The target is acyl carrier protein from Bacillota: MTLEKVQNILADQFEVAADSISADTNIVDDLGADSLDVVELIMSVEDEFGLSIPDEDATELTTVGKIVEYIESKL

The starting antibody Fv, with heavy-chain (HC) and light-chain (LC) residues numbered sequentially along each chain: VH: EVQLVQSGAEVKKPGESLKISCKGSGYISTFPFIGWVRQMPGKGLEWMGLINPDTSYAEYSPSFQGQVTISADKSITTAYLQWSSLKASDTAMYYCARIDFGLRSTLGSWGQGTLVTVSS VL: DIVMTQTPLSSPVTLGQPASISCRSSQSLESPYRPVSLSWLQQRPGQPPRLLIYEASKRFSGVPDRFSGSGAGTDFTLKISRVEAEDVGVYYCMQRKRKLFTFGGGTKVEIK

Predicted structure:
């Protein structure tokens, strides 16, 4: 559920197939995100899951798996 | 409200270096990402690139990669646009603009512009 | 890169009459996860650009209600319901769905 939603957000933002994205996918290295892309991704995640993600937490969210784990930890 | 104040107009010769500035004024809760836009005389707007002032990470439009340097000094809330060797074709108005994430990554605040004239 | 095409290049209008400016993107600007990143800028003679419309249809603070934006997908429109003398200038559409901001070529509005 969480992984699928994150895959769909990333697929839309980076124009890749959702099923090409795994927990090991690195946002910068594999998807080519710049720092503006990262800010926009964090905002999309916040909106989708109703979260507020502090900047210091956001800097640690370098892979899809870390993003999913973070989201689920805030339940 | 945040305002962007740019350095004054420049008249230069080909081959000279130049660094122009864009200083944030007023209250800023966080230093905003700053973009640079060129407008050649009588022409439209061209995106040059941006800087993340917290990390000094700069990104460039492909047309400007290697042509200019974008930098920032967070301690004085200032972004810079720099040429090592100006060309006559660099004659243009240069704007800085703040990238507004609250407005979904649009350019909500603009500097007044810096006219750069490069002629013999 | 997403190419933005504006029409017309020039729009002379009679004072008090409407003006309509079109912007077409080379690919859809829609996202199911974020509002559309289509903006309209106004550049009055001798002045820097200023934001008029963001998210295709939302007026920026201080922008008169005679300015309205509409559209979806690849086709967007800025309308000025009754053109005033202060509306003379060049209007640009602008997007950032991907890494780069790209601008339309501009539409000059002038009083005839």

Every structure and binding effect described here is a computational prediction rather than a measurement.

## Variant 1: HC S105→L

HC S105, in CDR-H3, hydrogen-bonded to target E40. Compared with the starting sequence, leucine here was predicted to enhance affinity greatly. It lay against target E40 and M43, while HC E59 gained hydrogen bonds to target S35. Covering the greasy methionine was probably worth more than serine's polar contact. This variant became the parent sequence.

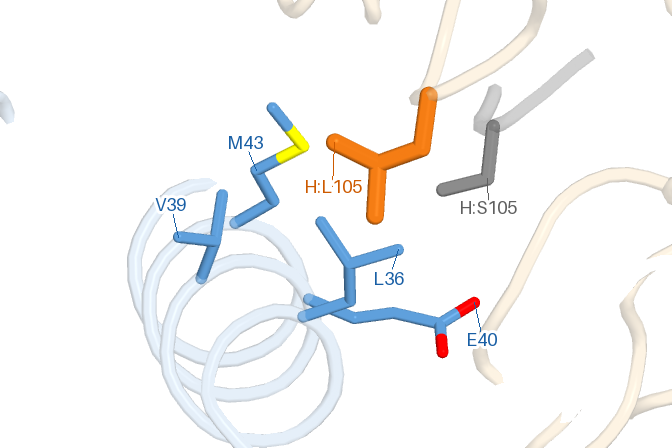
HC S105→L beside target L36, V39, E40 and M43, with the old side chain gray, the new one orange and target residues blue. Here and below, any dashes link polar atoms that lie close in one sampled model; the text counts only contacts that most of the models share.

## Variant 2: HC I99→F

HC I99, in CDR-H3, rested against target L36. With phenylalanine, predicted affinity was neither gained nor lost. The ring also met L36, though HC L50 lost contact with it, suggesting an even hydrophobic trade. The change was not kept.

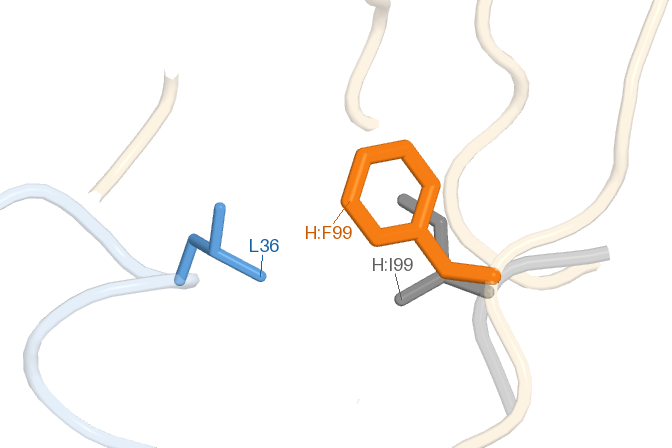
HC I99→F beside target L36.

## Variant 3: HC F101→N and LC R96→M

HC F101, in CDR-H3, touched target V39 and M43. LC R96, in CDR-L3, touched target L36 and formed salt bridges with D34, D37 and E40. The pair's affinity prediction came back sharply down. Asparagine only grazed target M43 and D55, and methionine found no steady partner. Lost charge pairing was a likely cause, though the changes were not separated. Both were dropped.

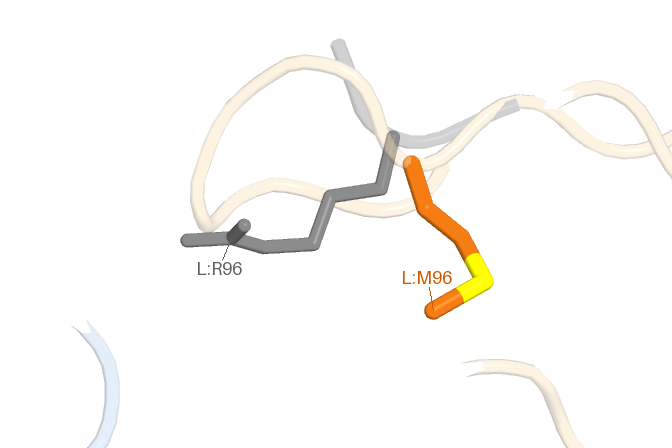
LC R96→M, with the old binder overlaid on the new pose and no target residue near enough to draw.

## Variant 4: LC R98→Y

LC R98, in CDR-L3, hydrogen-bonded to the backbone of target Q13, touched F14 and paired with D37. Tyrosine was predicted to preserve affinity. It settled against target Q13 and E15, perhaps offsetting the lost polar contacts. The parent sequence stayed.

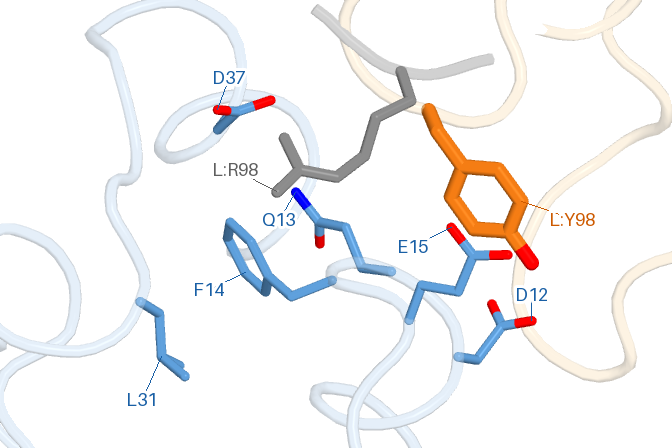
LC R98→Y near target Q13, F14, E15 and D37.

## Variant 5: HC N52→D and HC L105→D

HC N52, in CDR-H2, brushed target S35, while HC L105 covered target E40 and M43. As a result of these changes, much predicted affinity was lost, and neither was kept. The complex could not be modelled reliably, so contacts offered no explanation. Plausibly, the acidic target repelled the added negative charges.

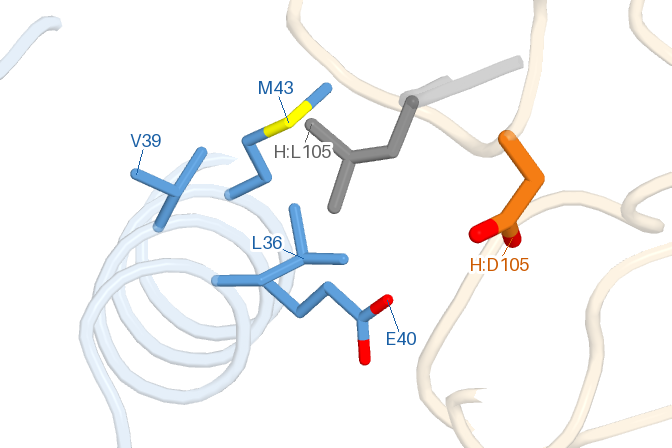
HC L105→D with target L36, V39, E40 and M43.

## Variant 6: HC I99→V and LC R96→K

Both original residues touched target L36, and LC R96 also paired with target D34, D37 and E40. The affinity prediction came back down, so both changes were dropped. Valine scarcely reached L36, while lysine still touched it but retained only the E40 salt bridge. Either thinner packing or the loss of arginine's broad charged tip could have been responsible.

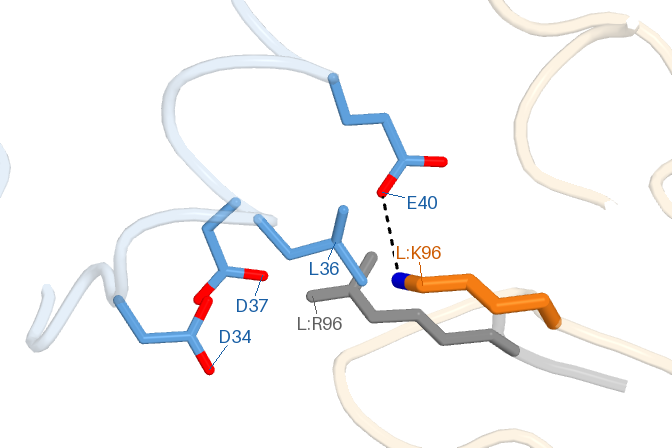
LC R96→K near target D34, L36, D37 and E40.

## Variant 7: HC F33→S

HC F33, in CDR-H1, lay against target S35 and L36. Compared with the parent sequence, serine was predicted to reduce affinity. It made only glancing contact with L36, probably being too small and polar to cover this stretch of helix. Phenylalanine stayed.

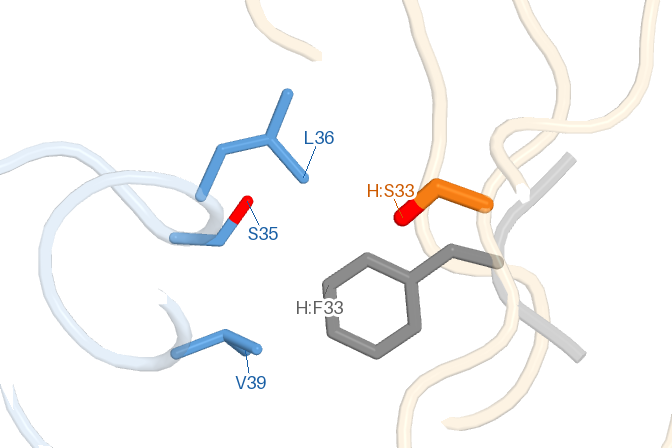
HC F33→S beside target S35, L36 and V39.

## Variant 8: HC Y57→N and HC F101→G

HC Y57, in CDR-H2, had no steady partner, while HC F101 touched target V39 and M43. Together, the changes left predicted affinity about level and were not kept. Asparagine made no lasting contact, and glycine hardly reached M43. Apparently, neither ring was essential.

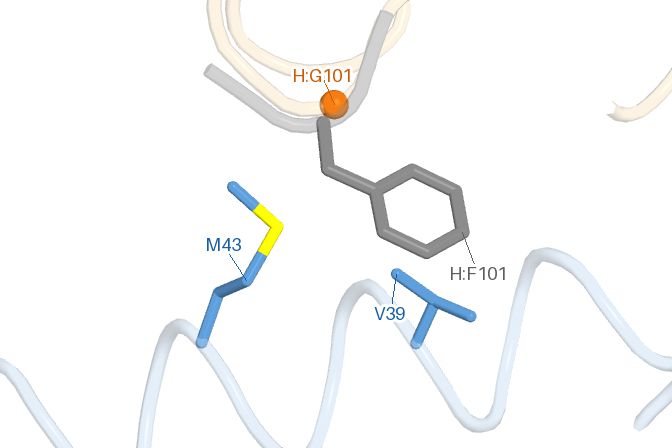
HC F101→G beside target V39 and M43.

## Variant 9: HC R104→Q

HC R104, in CDR-H3, touched target M43 and formed a salt bridge with D47. With glutamine, the affinity prediction came back flat. Both contacts disappeared, but LC R34 picked them up at the expense of target D12 and Q13, which may have compensated. The parent sequence stayed.

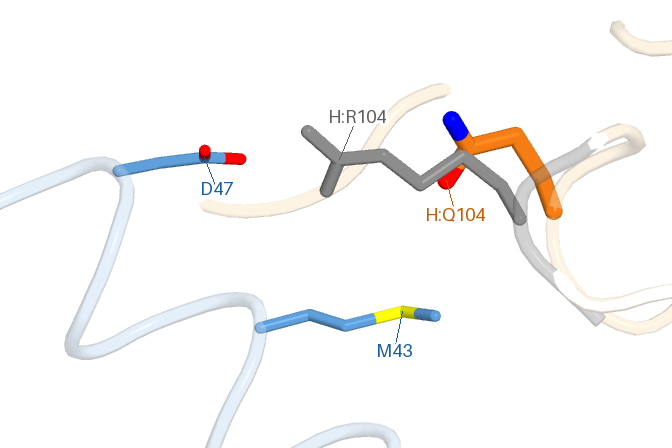
HC R104→Q beside target M43 and D47.

## Variant 10: LC Y33→K

LC Y33, in CDR-L1, lay along a target helix at N8, I9 and D12. Lysine was predicted to reduce affinity and was not kept. It gained a salt bridge to target E48 and a backbone hydrogen bond to D12, but lost I9. Nonpolar contact seemed to matter more here than another charge pair.

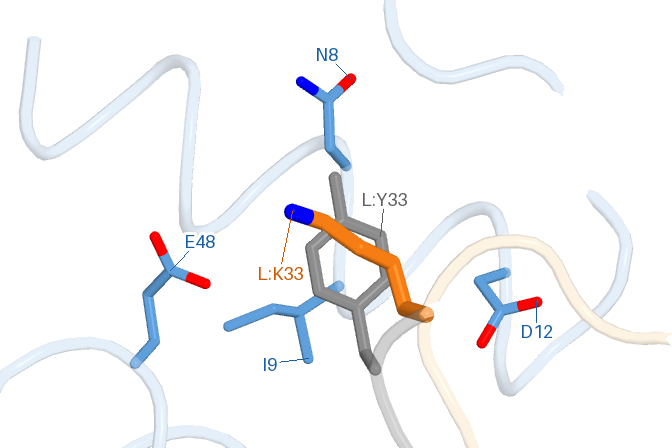
LC Y33→K near target N8, I9, D12 and E48.

## Variant 11: HC F101→R and LC V36→I

HC F101 touched target V39 and M43, while LC V36, in CDR-L1, had no steady target contact. As a result of these changes, predicted affinity rose, and both entered the parent sequence. Arginine kept contact with M43 and added salt bridges to target E46 and D55, while isoleucine still had no partner. The bridges were the likelier explanation, although neither change was tried alone.

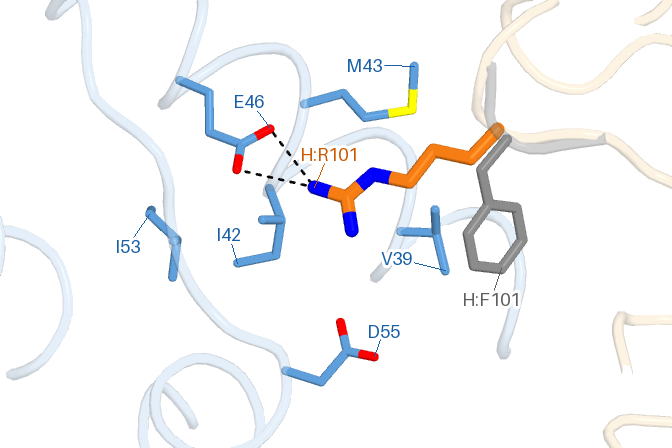
HC F101→R near target V39, M43, E46 and D55.

## Variant 12: LC Y33→L

LC Y33 still covered target N8, I9 and D12. With leucine, the affinity prediction was about level with the new parent sequence, which stayed. Leucine retained those contacts and added a backbone hydrogen bond to D12, suggesting that a hydrophobic side chain could serve without being aromatic.

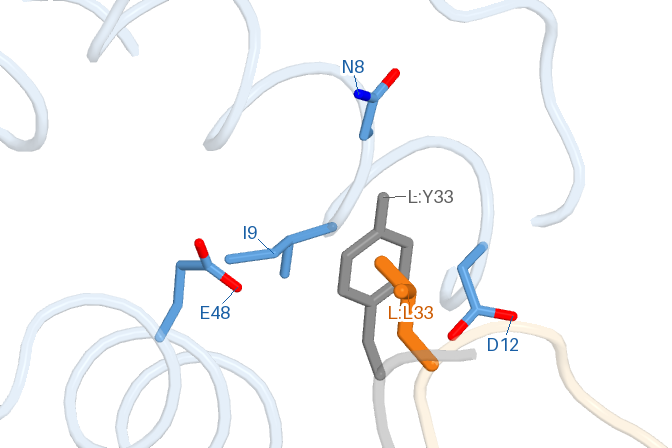
LC Y33→L near target N8, I9, D12 and E48.

## Variant 13: HC N52→Y and LC R34→N

HC N52 grazed target S35. LC R34, in CDR-L1, formed salt bridges with target D12 and E40 and touched Q13. The pair was predicted to reduce affinity greatly and was dropped. Tyrosine found no steady partner, and asparagine only hydrogen-bonded to target S44. Losing the arginine's link between two acidic sites probably hurt, though the tyrosine may have contributed.

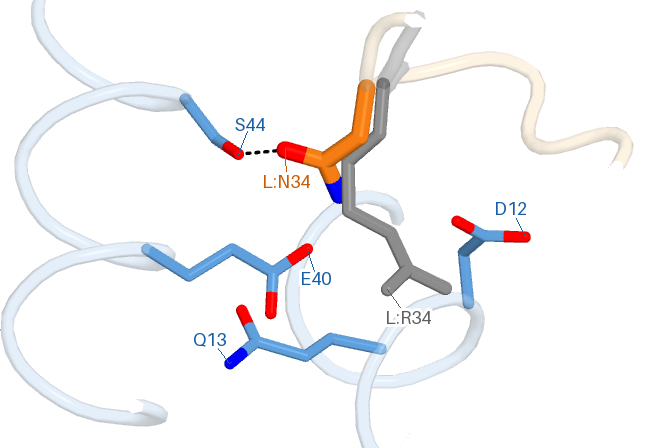
LC R34→N near target D12, Q13, E40 and S44.

## Variant 14: HC R104→L and LC R34→Q

HC R104 engaged target M43 and D47, while LC R34 bridged target D12 and E40. Replacing both cost a great deal of predicted affinity, so the arginines stayed. Leucine merely brushed M43, and glutamine touched it while hydrogen-bonding to target S44. Since HC R104 had been replaceable earlier, LC R34 looked like the greater loss, though it could also no longer cover for the missing D47 bridge.

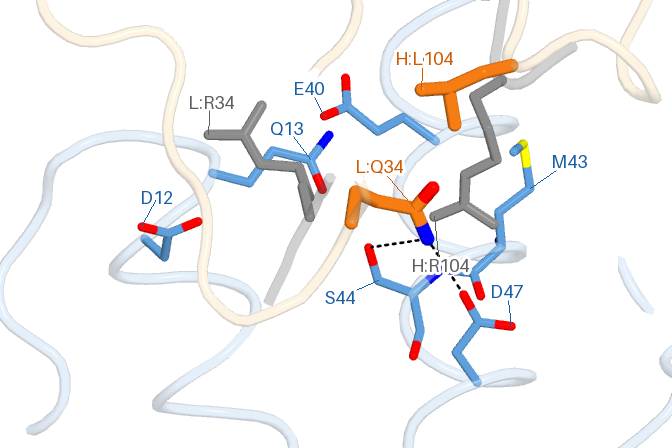
LC R34→Q and HC R104→L near target D12, E40, M43, S44 and D47.

## Variant 15: LC R96→L

In this parent sequence, LC R96 touched target L36 and paired with E40. With leucine, the affinity prediction came back down. Leucine scarcely reached E40, and HC E59 lost its hydrogen bonds to target S35. A neutral side chain was probably a poor match for these acidic surroundings. Arginine stayed.

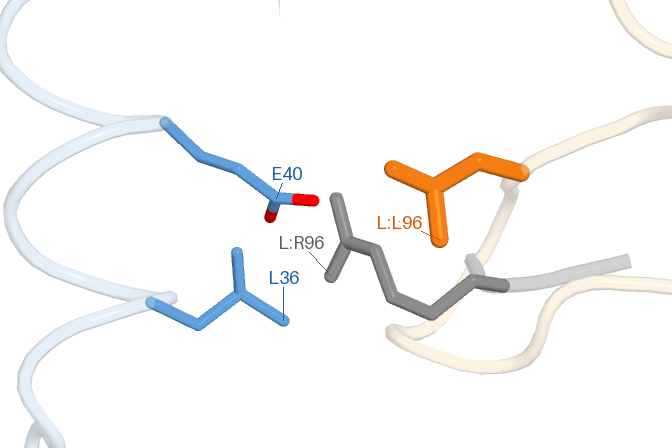
LC R96→L beside target L36 and E40.

## Variant 16: HC L50→R and HC R101→Q

HC L50, in CDR-H2, touched target L36, while HC R101 engaged target M43, E46 and D55. These changes were predicted to reduce affinity and were dropped. The new arginine kept L36 and paired with target D34, but glutamine touched only V39, and HC E59 let go of target S35. The lost salt bridges, crowding around the new arginine, or both could explain the decline.

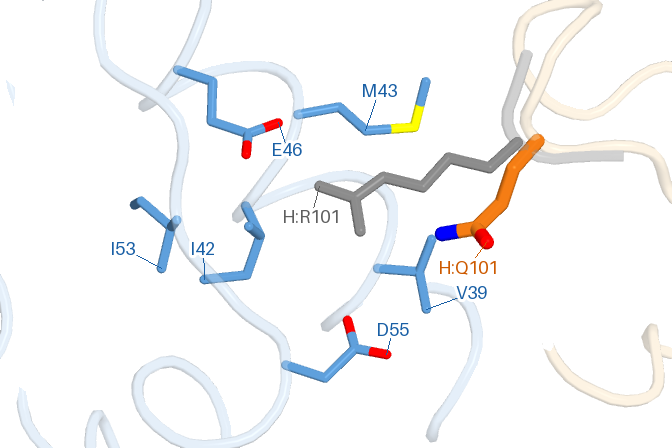
HC R101→Q near target V39, M43, E46 and D55.

## Variant 17: LC K99→A

LC K99, in CDR-L3, hydrogen-bonded to the backbone of target G32. As a result of the change to alanine, predicted affinity rose, and this became the parent sequence. Alanine nestled against target D34 and L36, its backbone hydrogen-bonding to D34. Nearby, LC R98 took over the G32 bond and LC K97 paired with target E15. The smaller side chain may have let the loop sit closer.

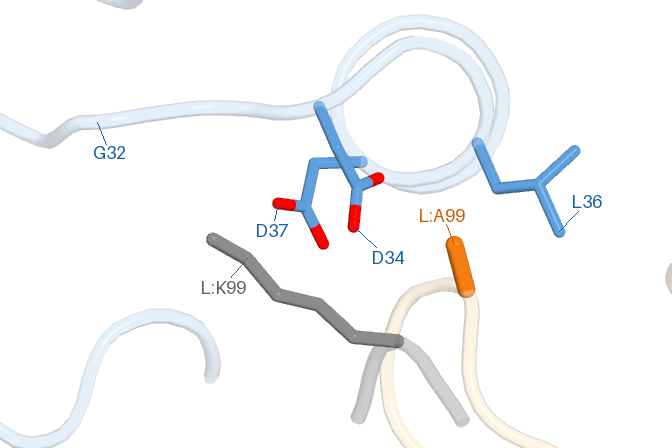
LC K99→A near target G32, D34, L36 and D37.

## Variant 18: LC Q27→Y and LC Y33→T

In CDR-L1, LC Q27 brushed target E15, and LC Y33 covered target N8, I9 and D12. The pair's affinity prediction came back down, and neither change was kept. The new tyrosine had no steady partner, while threonine hydrogen-bonded to D12 but lost N8 and I9. As with lysine earlier, uncovering I9 was a plausible cause, though this change was not isolated.

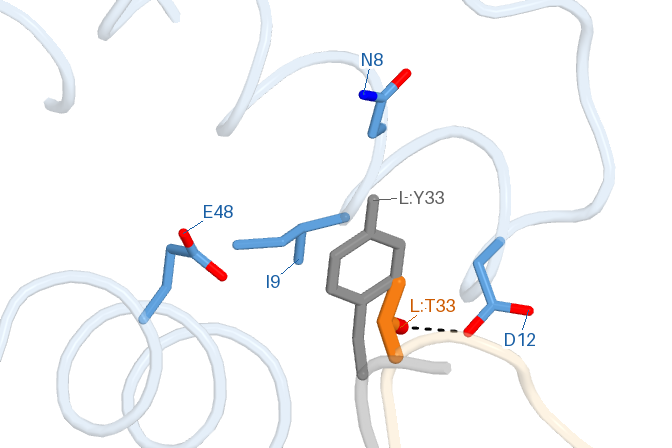
LC Y33→T near target N8, I9, D12 and E48.

## What this target wants

The best design overall was variant 17, carrying HC S105→L, HC F101→R, LC V36→I and LC K99→A. It was predicted to bind far better than the starting Fv, with a confidently modelled interface.

Its sequence: VH: EVQLVQSGAEVKKPGESLKISCKGSGYISTFPFIGWVRQMPGKGLEWMGLINPDTSYAEYSPSFQGQVTISADKSITTAYLQWSSLKASDTAMYYCARIDRGLRLTLGSWGQGTLVTVSS VL: DIVMTQTPLSSPVTLGQPASISCRSSQSLESPYRPISLSWLQQRPGQPPRLLIYEASKRFSGVPDRFSGSGAGTDFTLKISRVEAEDVGVYYCMQRKRALFTFGGGTKVEIK

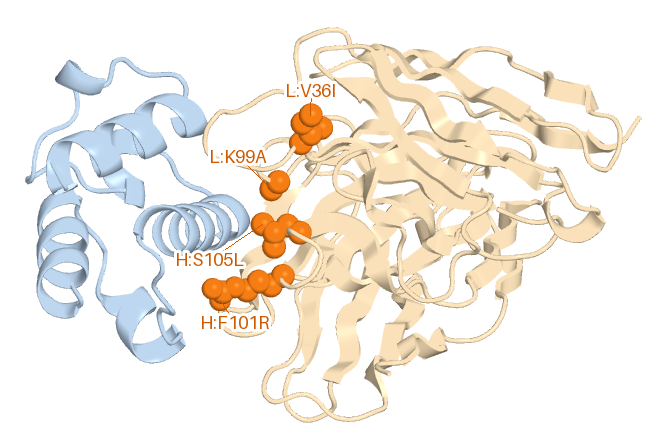
The final complex, with the target pale blue, the binder pale orange and side chains that differ from the start as orange spheres.

The predictions favored hydrophobic cover for target L36, V39 and M43, most clearly from leucine at HC 105 and phenylalanine at HC 33, with HC L50 and HC I99 also meeting L36. At LC 33, they favored a sizeable side chain with nonpolar surface to reach target I9, either tyrosine or leucine.

Around those patches, they favored arginines facing the target's acids: LC R96 at E40 and, judging from paired changes, LC R34 at D12 and E40 and HC R101 at E46 and D55. Placement seemed to matter more than total charge, since HC R104 and LC R98 were individually replaceable and alanine outperformed lysine at LC 99.

The predictions argued against small polar residues at the main packing positions, against neutralizing LC R34 or LC R96 and, more tentatively, against adding acidic residues opposite this already acidic surface.